# Recognizing a charged surface on ribosomal protein uL22

A charged protein surface is already well served by water, so a binder must replace the hydration it strips away with well-placed interactions of its own. The site on the bacterial large ribosomal subunit protein uL22 posed this problem across helices and loops that mixed acidic, basic and nonpolar side chains. The binder was an antibody Fv. All structures and binding effects here were model predictions, and experiments might show otherwise.

Target sequence: MEARAITRFVRLSPRKARLVADQVRGKRVEDALNILKFVPKRSASILAKTLRSAVANAEATQSVDVDRLYVKRITVDEGGMWKRFMPRAMGRATRVRKRLSHITVVVDEKE

Starting Fv: VH: EVQLVESGGGLVQPGGSLRLSCAASGYETHFLYPHWVRQAPGKGLEWVARVFFLRPTSSYNQKFKGRFTLSVDNSKNTAYLQMNSLRAEDTAVYYCARSSFKWWGQGTLVTVSS VL: DIQMTQSPSSLSASVGDRVTITCRSSQSNNKDNKRSTVHWYQQKPGKAPKLLIYTAFKPPSGVPSRFSGSGSGTDFTLTISSLQPEDFATYFCSQKRKGRKTFGQGTKVEIK

Modelled complex:
């Protein structure tokens, strides 16, 4: 039986996050966490946190062997955009656009 | 390969306390779901407890609840079993196991006697 | 709590014999064998147990083909098709539910 976790409205570019997600799709959870540990990007930390949450959900809600879990699906969806003002010299301010992502991780026991 | 090393066993008097350690080598950051299992001399296997390393919560065989406490040190990839109010029937070899009990340590002997 | 009952508690057999060990769970799993939490272990004197069959029927790499597992629901079987000298050991079944593990009492396989 599968379990999932979602981290919504993360300040990450979906394209950048998908590159990291691709490295762990289909991997055993232990291998995926080790890969993410050595990727020096904020997206890797957030993907790892979401993956750990999915594993915890599998442990808490289903009679599955956590040691046999793998990343069945990992997707990064567009979550819209935050608009912010950044102060500049001479009393001016500039709008800065920051992309958001929704990260979904699904784990399941490997056949 | 993963190796599990138990330590901390020994001789203790009834009512005493002892802390066992289980350290994983070769796979230090992914000690997700360690278990403790014991085997009294000439007897079968008895599950004691587990800890979930990602969310350090513990589950106990009800027989030991209140006397045995698990903890983790995330910086050392080590799980601990604190055993209090020990009794003669707690005499056993204590094993650490993980990965659906694919990996077992060689065990540490706990002897409780006067 | 789930209780696992093995049968027989011990047996004597000769090299070349077919040996069958049965394990019965006190509660139905209601799942097919590929999703079972039932595992089988071999333990030789003075050694830690060794995983022999996982999920009721899957041997890990390196386990000889003479070992096989079957069963569903509450009844599970370990079969050794042609007993070898190194197979004289104690065999345990186990089940895990909701993070709790229960072992059978063990089956000692001895030389006849």
């Amino acid at each position: 039986m599968e379990a999932r976790a979602i981290t919504r409205f993360v300040r990450l570019s979906p394209r950048k996050a998908r590159l990291v997600a691709d490295q762990v799709r289909g991997k055993r959870v232990e291998d995926a966490l080790n890969i993410l540990k050595f990727v020096p990007k904020r997206s890797a930390s957030i993907l790892a946190k979401t993956l750990r949450s999915a594993v915890a959900n599998a442990e808490a809600t289903q009679s599955v062997d956590v040691d046999r879990l793998y990343v069945k699906r990992i997707t990064v969806d567009e979550g819209g955009m935050w608009k912010r003002f950044m102060p500049r010299a001479m009393g001016r301010a500039t709008r800065v656009r920051k992309r958001l992502s929704h990260i979904t991780v699904v784990v399941d026991e490997k056949e | 390969e993963v190796q599990l090393v138990e330590s901390g066993g020994g001789l203790v008097q009834p009512g005493g306390s002892l802390r066992l350690s289980c350290a994983a080598s070769g796979y230090e950051t992914h000690f997700l779901y360690p278990h403790w299992v014991r085997q009294a001399p000439g007897k079968g296997l008895e599950w004691v407890a587990r800890v979930f390393f990602l969310r350090p919560t513990s589950s106990y065989n009800q027989k030991f609840k209140g006397r045995f406490t698990l903890s983790v040190d995330n910086s050392k990839n080590t799980a601990y079993l604190q055993m209090n109010s020990l009794r003669a029937e707690d005499t056993a070899v204590y094993y650490c196991a993980r990965s659906s009990f694919k990996w077992w340590g060689q065990g540490t002997l706990v002897t409780v006697s006067s | 709590d789930i209780q696992m009952t093995q049968s027989p508690s011990s047996l004597s057999a000769s090299v070349g014999d077919r040996v069958t060990i049965t394990c019965r769970s006190s509660q139905s799993n209601n799942k097919d064998n590929k999703r079972s939490t039932v595992h089988w272990y071999q333990q030789k004197p003075g050694k830690a147990p060794k995983l022999l069959i996982y999920t009721a029927f899957k041997p890990p790499s390196g386990v000889p083909s003479r070992f096989s597992g079957s069963g569903s629901g509450t009844d599970f079987t370990l079969t050794i098709s042609s007993l070898q000298p190194e197979d004289f050991a104690t065999y345990f079944c186990s089940q895990k539910r909701k993070g709790r593990k229960t072992f059978g009492q063990g089956t000692k396989v001895e030389i006849k």

Binder residues are labelled HC (heavy chain) or LC (light chain) and numbered sequentially along each chain; unlabelled residues belong to the target. Each trial was compared with the baseline, the best design up to that point.

## HC Thr57Arg, HC Ser99Leu, LC Lys31Ser and LC Thr37Tyr

The prediction for these mutations was that binding went up. Neither threonine had held a steady contact. HC Arg57 now formed a salt bridge with Glu59, while LC Tyr37 packed against Glu109 and hydrogen-bonded to it. HC Leu99 and LC Ser31 gave up only marginal contacts. Longer side chains reaching carboxylates plausibly explained the gain, and all four mutations entered the baseline.

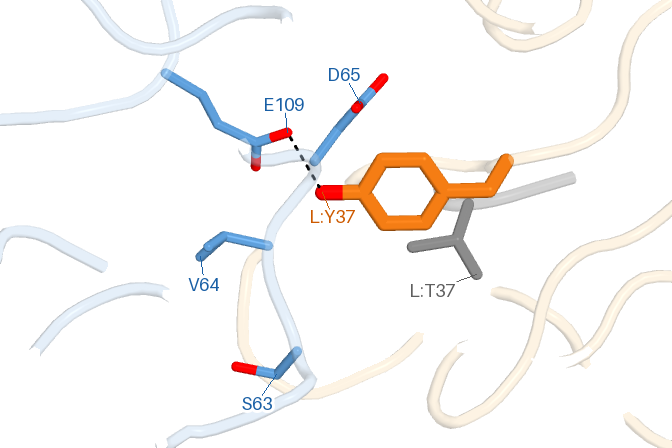
LC Thr37Tyr near Asp65 and Glu109, with the old side chain gray, the new one orange and target residues blue. These views use one predicted model apiece and draw its polar contacts as dashes; the description keeps to bonds found in a majority of the models.

## HC Arg57Ala and HC Arg98Ser

Predicted affinity fell sharply, and the variant could not be placed on the target with confidence. HC Arg57 had paired with Glu59, and HC Arg98, in CDR-H3, with Glu30 and Asp67. Removing both charges probably cost important anchors, though their shares could not be separated. The baseline stood.

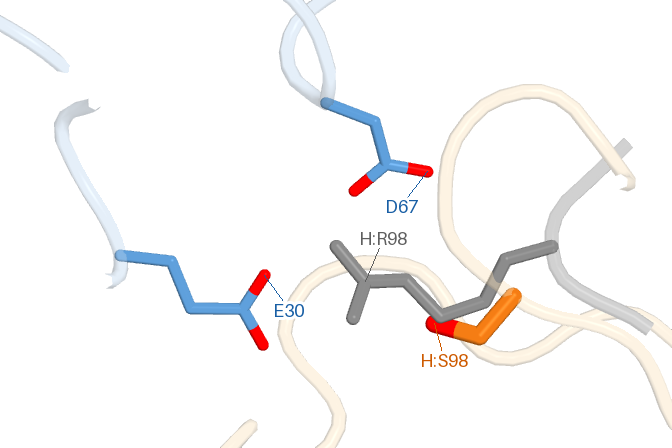
HC Arg98Ser beside Glu30 and Asp67, with the variant laid onto the earlier pose.

## HC His30Lys, HC Arg98His, HC Ser100Phe and LC Lys98Tyr

This combination weakened predicted affinity and was dropped. HC His98, shorter and mostly neutral, only grazed the arginine's acidic partners. HC Phe100 packed against Asp67 and Arg68 but lacked the serine's hydrogen bond to Asp65. HC Lys30 lost the contact with Leu33, and LC Tyr98 found no partner. New packing apparently failed to repay these losses.

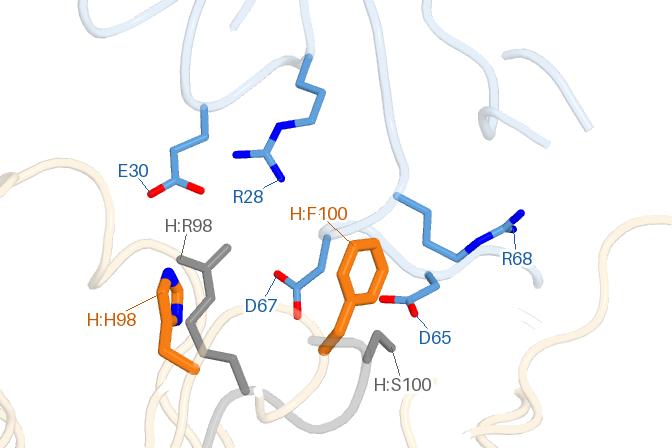
HC Ser100Phe and HC Arg98His with Glu30, Asp65, Asp67 and Arg68.

## HC Thr29Tyr and HC Leu54Lys

In sum, this pair was a predicted setback. HC Tyr29 reached Phe38, where the threonine had only brushed Asn34. However, HC Lys54 abandoned the leucine's packing on Arg52 and Val55, and the pose shifted. A positive charge was probably ill suited to that basic and nonpolar patch. Neither mutation was kept.

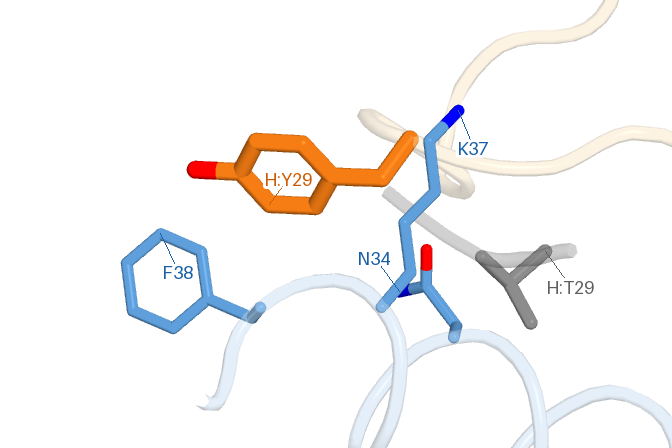
HC Thr29Tyr near Asn34 and Phe38, with the old binder laid onto the new pose.

## HC Tyr33Trp and LC Asp32Leu

These mutations were expected to lower affinity and were discarded. The larger ring of HC Trp33 packed on Val66 and Asp67, where the tyrosine had made only slight contacts, while LC position 32 remained disengaged. Elsewhere, LC Tyr54 lost its hydrogen bond to Arg68, so the extra bulk may have disturbed the wider fit.

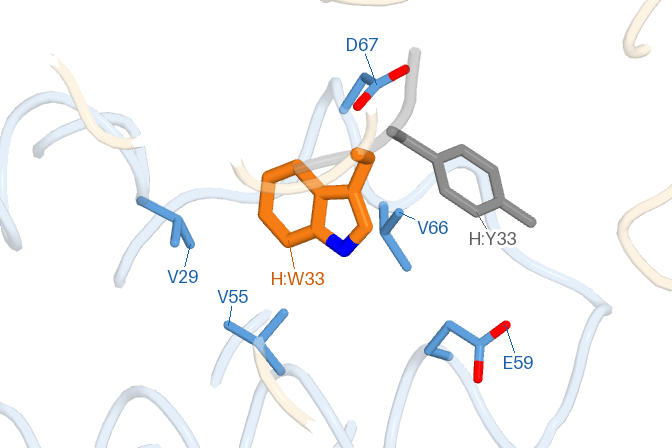
HC Tyr33Trp among Glu59, Val66 and Asp67.

## LC Lys101Trp

For this variant, the modelled interface bound better. Neither side chain at this CDR-L3 position steadily touched the target, so direct contact did not explain the result. HC Tyr33 gained a backbone hydrogen bond to Asp67, possibly through an indirect effect on loop placement. The tryptophan joined the baseline.

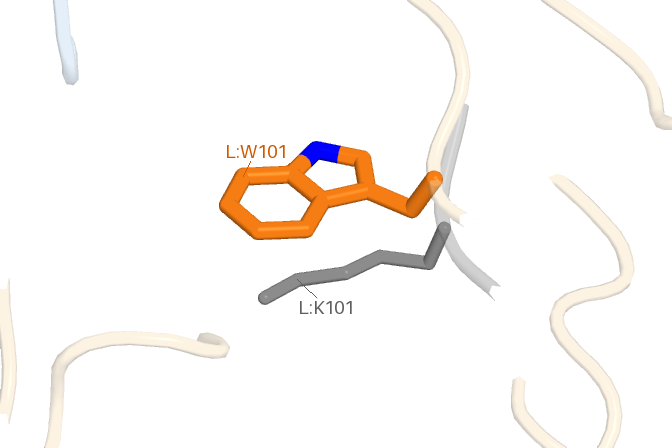
LC Lys101Trp, with no target residue close enough to be drawn.

## LC Tyr37Asn

Here the call was that predicted binding went down. The CDR-L1 tyrosine had lain against Ser63, Val64, Asp65 and Glu109, hydrogen-bonding to Glu109 and the Ser63 backbone. Asparagine kept none of this. Polarity alone evidently could not replace a broad ring with a hydroxyl at its tip, and the tyrosine stayed.

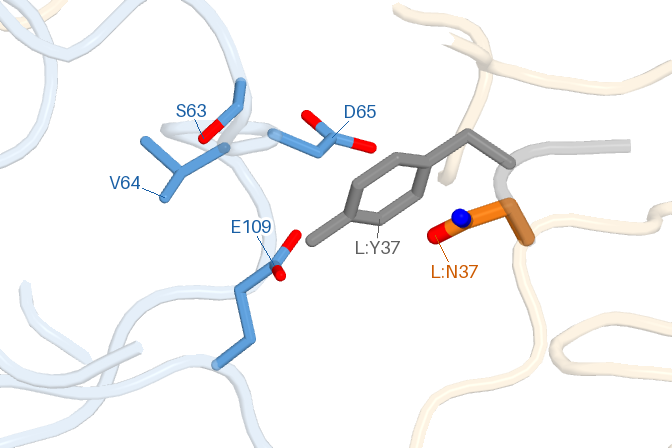
LC Tyr37Asn beside Ser63, Val64, Asp65 and Glu109.

## HC Leu32Ile and HC Leu54Met

Predicted affinity was roughly maintained. HC Ile32 lost the leucine's packing on Val29, Glu30 and Val66, and HC Met54 moved from Arg52 and Val55 to Ala56. New contacts from the start of the HC to Glu30, Leu33 and Asn34 may have compensated. Both leucines were retained.

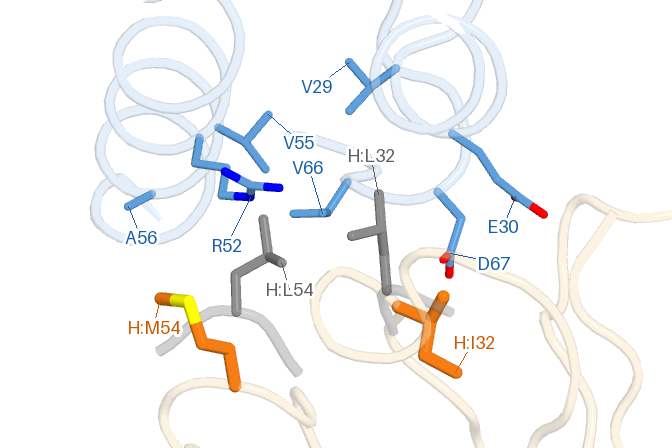
HC Leu32Ile and HC Leu54Met near Val29, Val55, Ala56 and Val66.

## HC Pro56Gly and LC Arg35Phe

This pair improved predicted affinity. LC Arg35 had formed salt bridges with Asp108 and Glu109; the phenylalanine instead packed along Glu109, Lys110 and Glu111. Neighboring LC Lys34 took up a salt bridge with Asp108, so ring packing may have been added without wholly sacrificing charge pairing. HC position 56 made no steady contact either way, though glycine may have relaxed CDR-H2. Both mutations were carried forward.

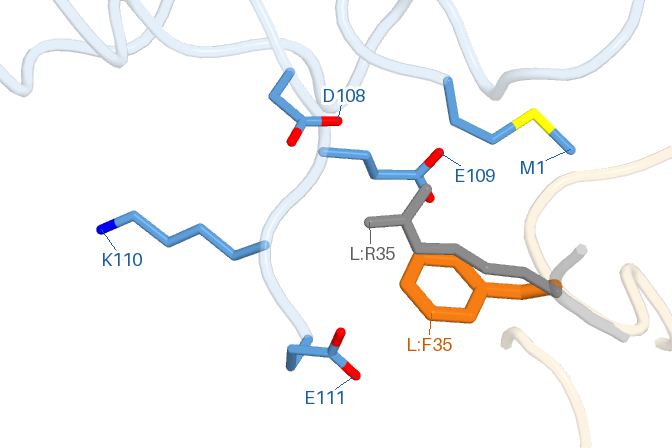
LC Arg35Phe alongside Asp108, Glu109, Lys110 and Glu111.

## HC Thr29His, HC Phe31Trp, HC Leu54Phe and HC Ser100Tyr

The overall prediction was a large setback. HC Tyr100 packed on Asp65 but lost the serine's hydrogen bonds to Asp65 and Arg68. HC His29 gave up a hydrogen bond to Asn34, HC Phe54 lost touch with Val55, and HC Trp31 made no steady contact. Together, the larger side chains seemed to spoil a close fit, and none was kept.

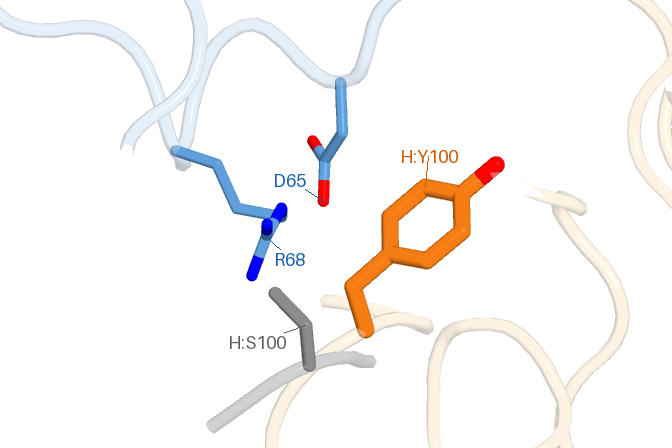
HC Ser100Tyr with Asp65 and Arg68.

## HC Phe52Tyr, HC Phe101His, LC Phe35Gly and LC Tyr37Leu

This set was expected to reduce affinity and was left behind. HC Tyr52 hydrogen-bonded to Glu59 but lost packing on Val55, Ala56 and Val66, while HC His101 added contact with Arg68. LC Gly35 and LC Leu37 both released Glu109, and the pose shifted. The loss of aromatic surface in both chains' contacts probably outweighed the gains.

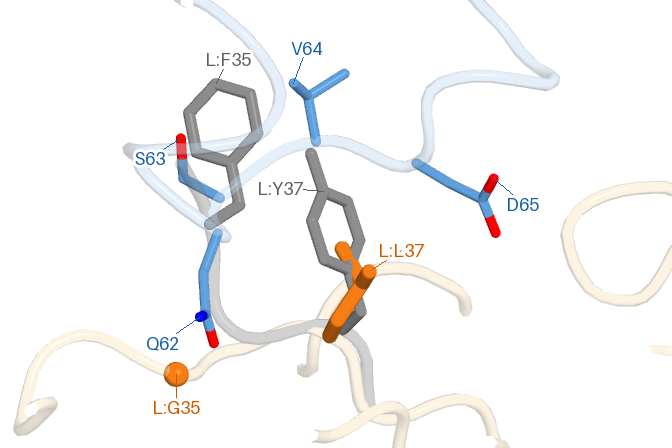
LC Tyr37Leu and LC Phe35Gly near Gln62 through Asp65, with the old binder laid onto the new pose.

## LC Lys96Asn

The modelled interface of this variant bound worse. The CDR-L3 lysine had hydrogen-bonded to the Val64 backbone, which the shorter asparagine apparently could not reach. HC Tyr33 and HC Arg50 also lost their polar links to Glu59. The lysine stayed.

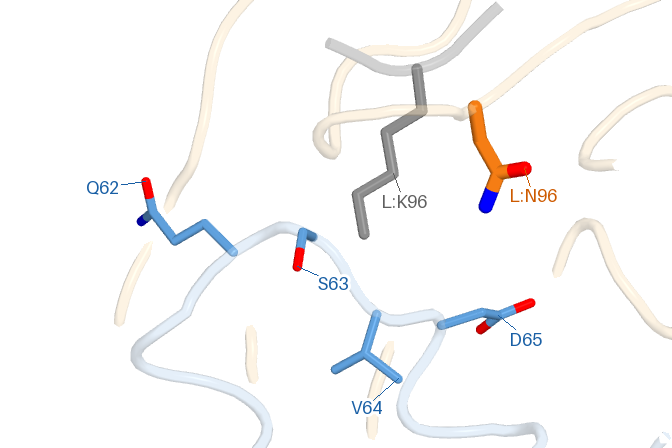
LC Lys96Asn near Val64 and Asp65.

## HC Glu28Thr and LC Lys58Asn

The predicted verdict was that binding went down. HC Thr28 removed a negative charge near Glu30, ordinarily a benefit, but LC Asn58 forfeited the lysine's hydrogen bond to the Glu111 backbone. That loss, along with hydrogen bonds lost at Ser63 and Arg68, may have outweighed the relief. The baseline was unchanged.

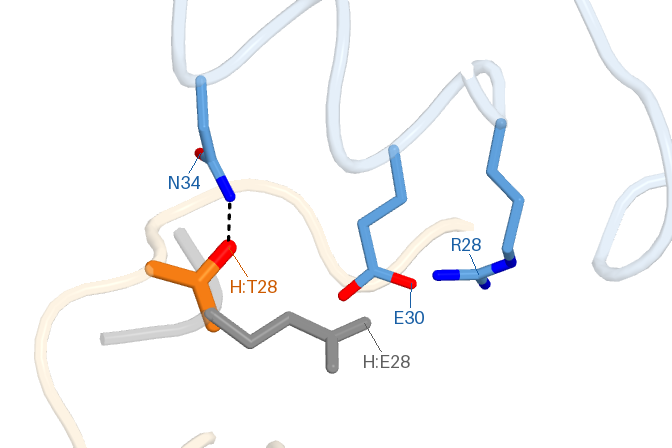
HC Glu28Thr near Arg28, Glu30 and Asn34.

## HC Tyr27Phe, HC Phe52Gly, HC Phe101Tyr and LC Tyr37Ile

Computed affinity decreased greatly, and the Fv adopted a different pose. HC Gly52 lacked the ring that had covered Val55, Ala56, Glu59 and Val66. LC Ile37 lost the tyrosine's hydrogen bonds, and HC Phe27 made no steady contact. HC Tyr101 gained hydrogen bonds to Arg28 and the Asp67 backbone, evidently too little in return. The set was rejected.

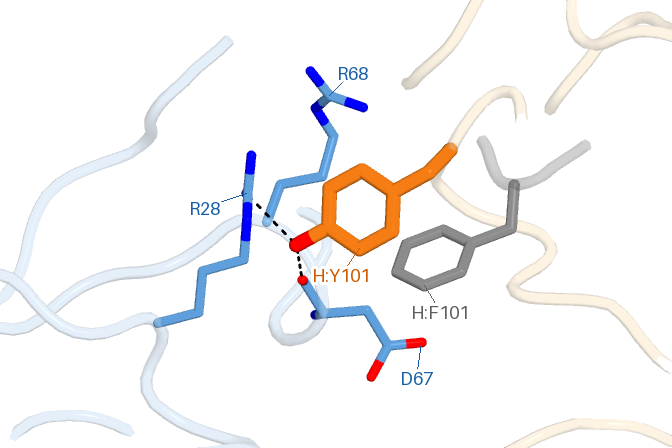
HC Phe101Tyr with Arg28, Asp67 and Arg68.

## HC His30Glu

This mutation weakened predicted affinity. The glutamate formed a salt bridge with Arg52 but gave up the histidine's packing on Leu33, and neighboring HC Leu32 lost contact with Val66. An ion pair must pay for dehydrating both charges, and this one apparently did not cover the lost packing. The histidine remained.

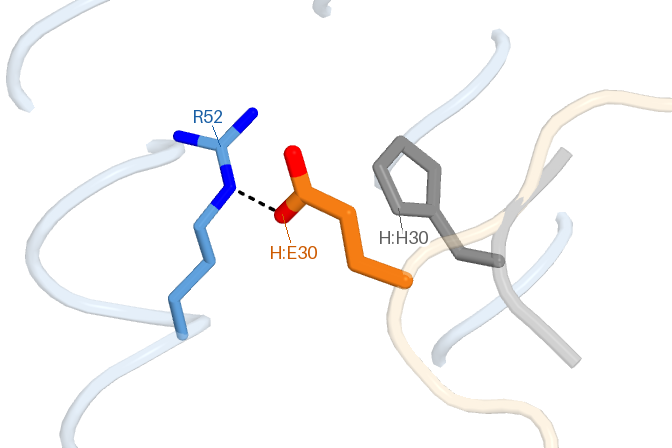
HC His30Glu beside Arg52, with the old binder laid onto the new pose.

## LC Asn33Ser

In sum, this was predicted to be a neutral change. Both small polar residues merely skimmed Gln62 and Ser63. LC Lys34 lost hydrogen bonds to the target backbone while LC Tyr37 gained one, perhaps balancing the exchange. The baseline kept its asparagine.

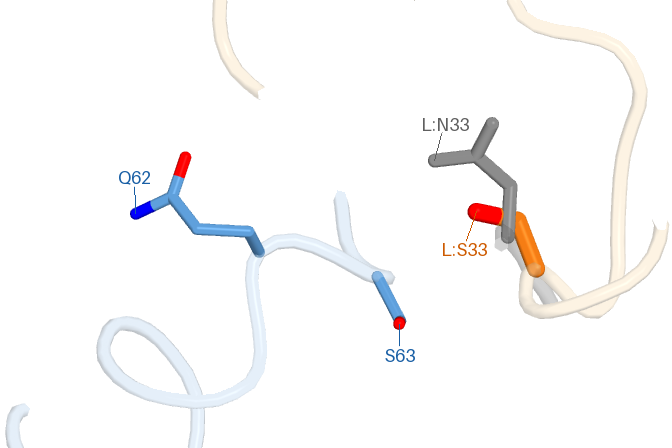
LC Asn33Ser near Gln62 and Ser63.

## HC Thr29Gly

This mutation was expected to lower affinity greatly and was not kept. The threonine's hydrogen bond to Asn34 vanished, HC Leu32 left Val29 and Val66, and HC Tyr33 lost its hydrogen bond to Glu59. The spread of losses suggested that threonine also helped position CDR-H1, which flexible glycine could not do.

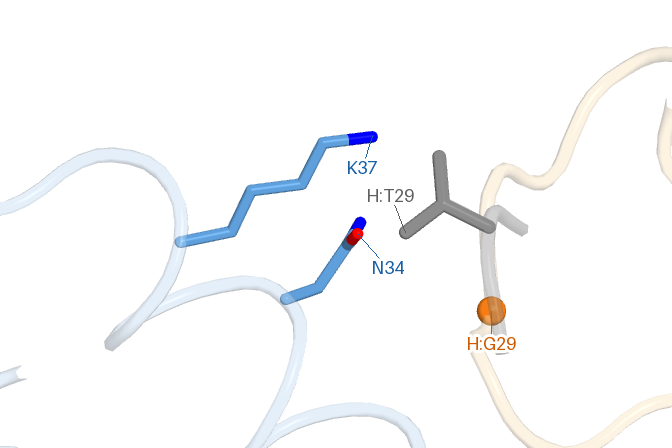
HC Thr29Gly near Asn34 and Lys37.

## The resulting design

The best design arose in the HC Pro56Gly and LC Arg35Phe trial, and also carried HC Thr57Arg, HC Ser99Leu, LC Lys31Ser, LC Thr37Tyr and LC Lys101Trp. It was predicted to bind far better than the starting Fv, with a confidently modelled interface.

Final Fv: VH: EVQLVESGGGLVQPGGSLRLSCAASGYETHFLYPHWVRQAPGKGLEWVARVFFLRGRSSYNQKFKGRFTLSVDNSKNTAYLQMNSLRAEDTAVYYCARLSFKWWGQGTLVTVSS VL: DIQMTQSPSSLSASVGDRVTITCRSSQSNNSDNKFSYVHWYQQKPGKAPKLLIYTAFKPPSGVPSRFSGSGSGTDFTLTISSLQPEDFATYFCSQKRKGRWTFGQGTKVEIK

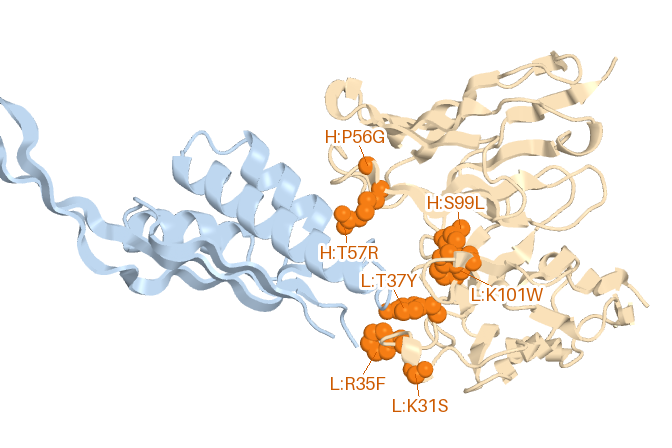
The final complex, with the target pale blue, the binder pale orange and side chains that differ from the start as orange spheres.

## What the target asked of a binder

The predictions favored long, positive side chains facing the carboxylates: HC Arg50 and HC Arg57 at Glu59, HC Arg98 at Glu30, and LC Lys34 at Asp108. Around them, they favored nonpolar packing from HC Phe52 and aliphatic residues at HC positions 32 and 54, with HC His30 against Leu33. Near the target's C terminus, the preferred residues were aromatic, LC Phe35 and LC Tyr37.

Single mutations most clearly supported LC Tyr37, HC Thr29, HC His30, LC Lys96 and, without direct contact, LC Trp101. The case for the other positions, including the small hydroxyl of HC Ser100, rested on contacts and combined mutations. The predictions disfavored stripping the arginines, shortening side chains that supplied hydrogen bonds, putting glycine at HC position 29, and adding bulk or a salt bridge at the expense of an existing fit.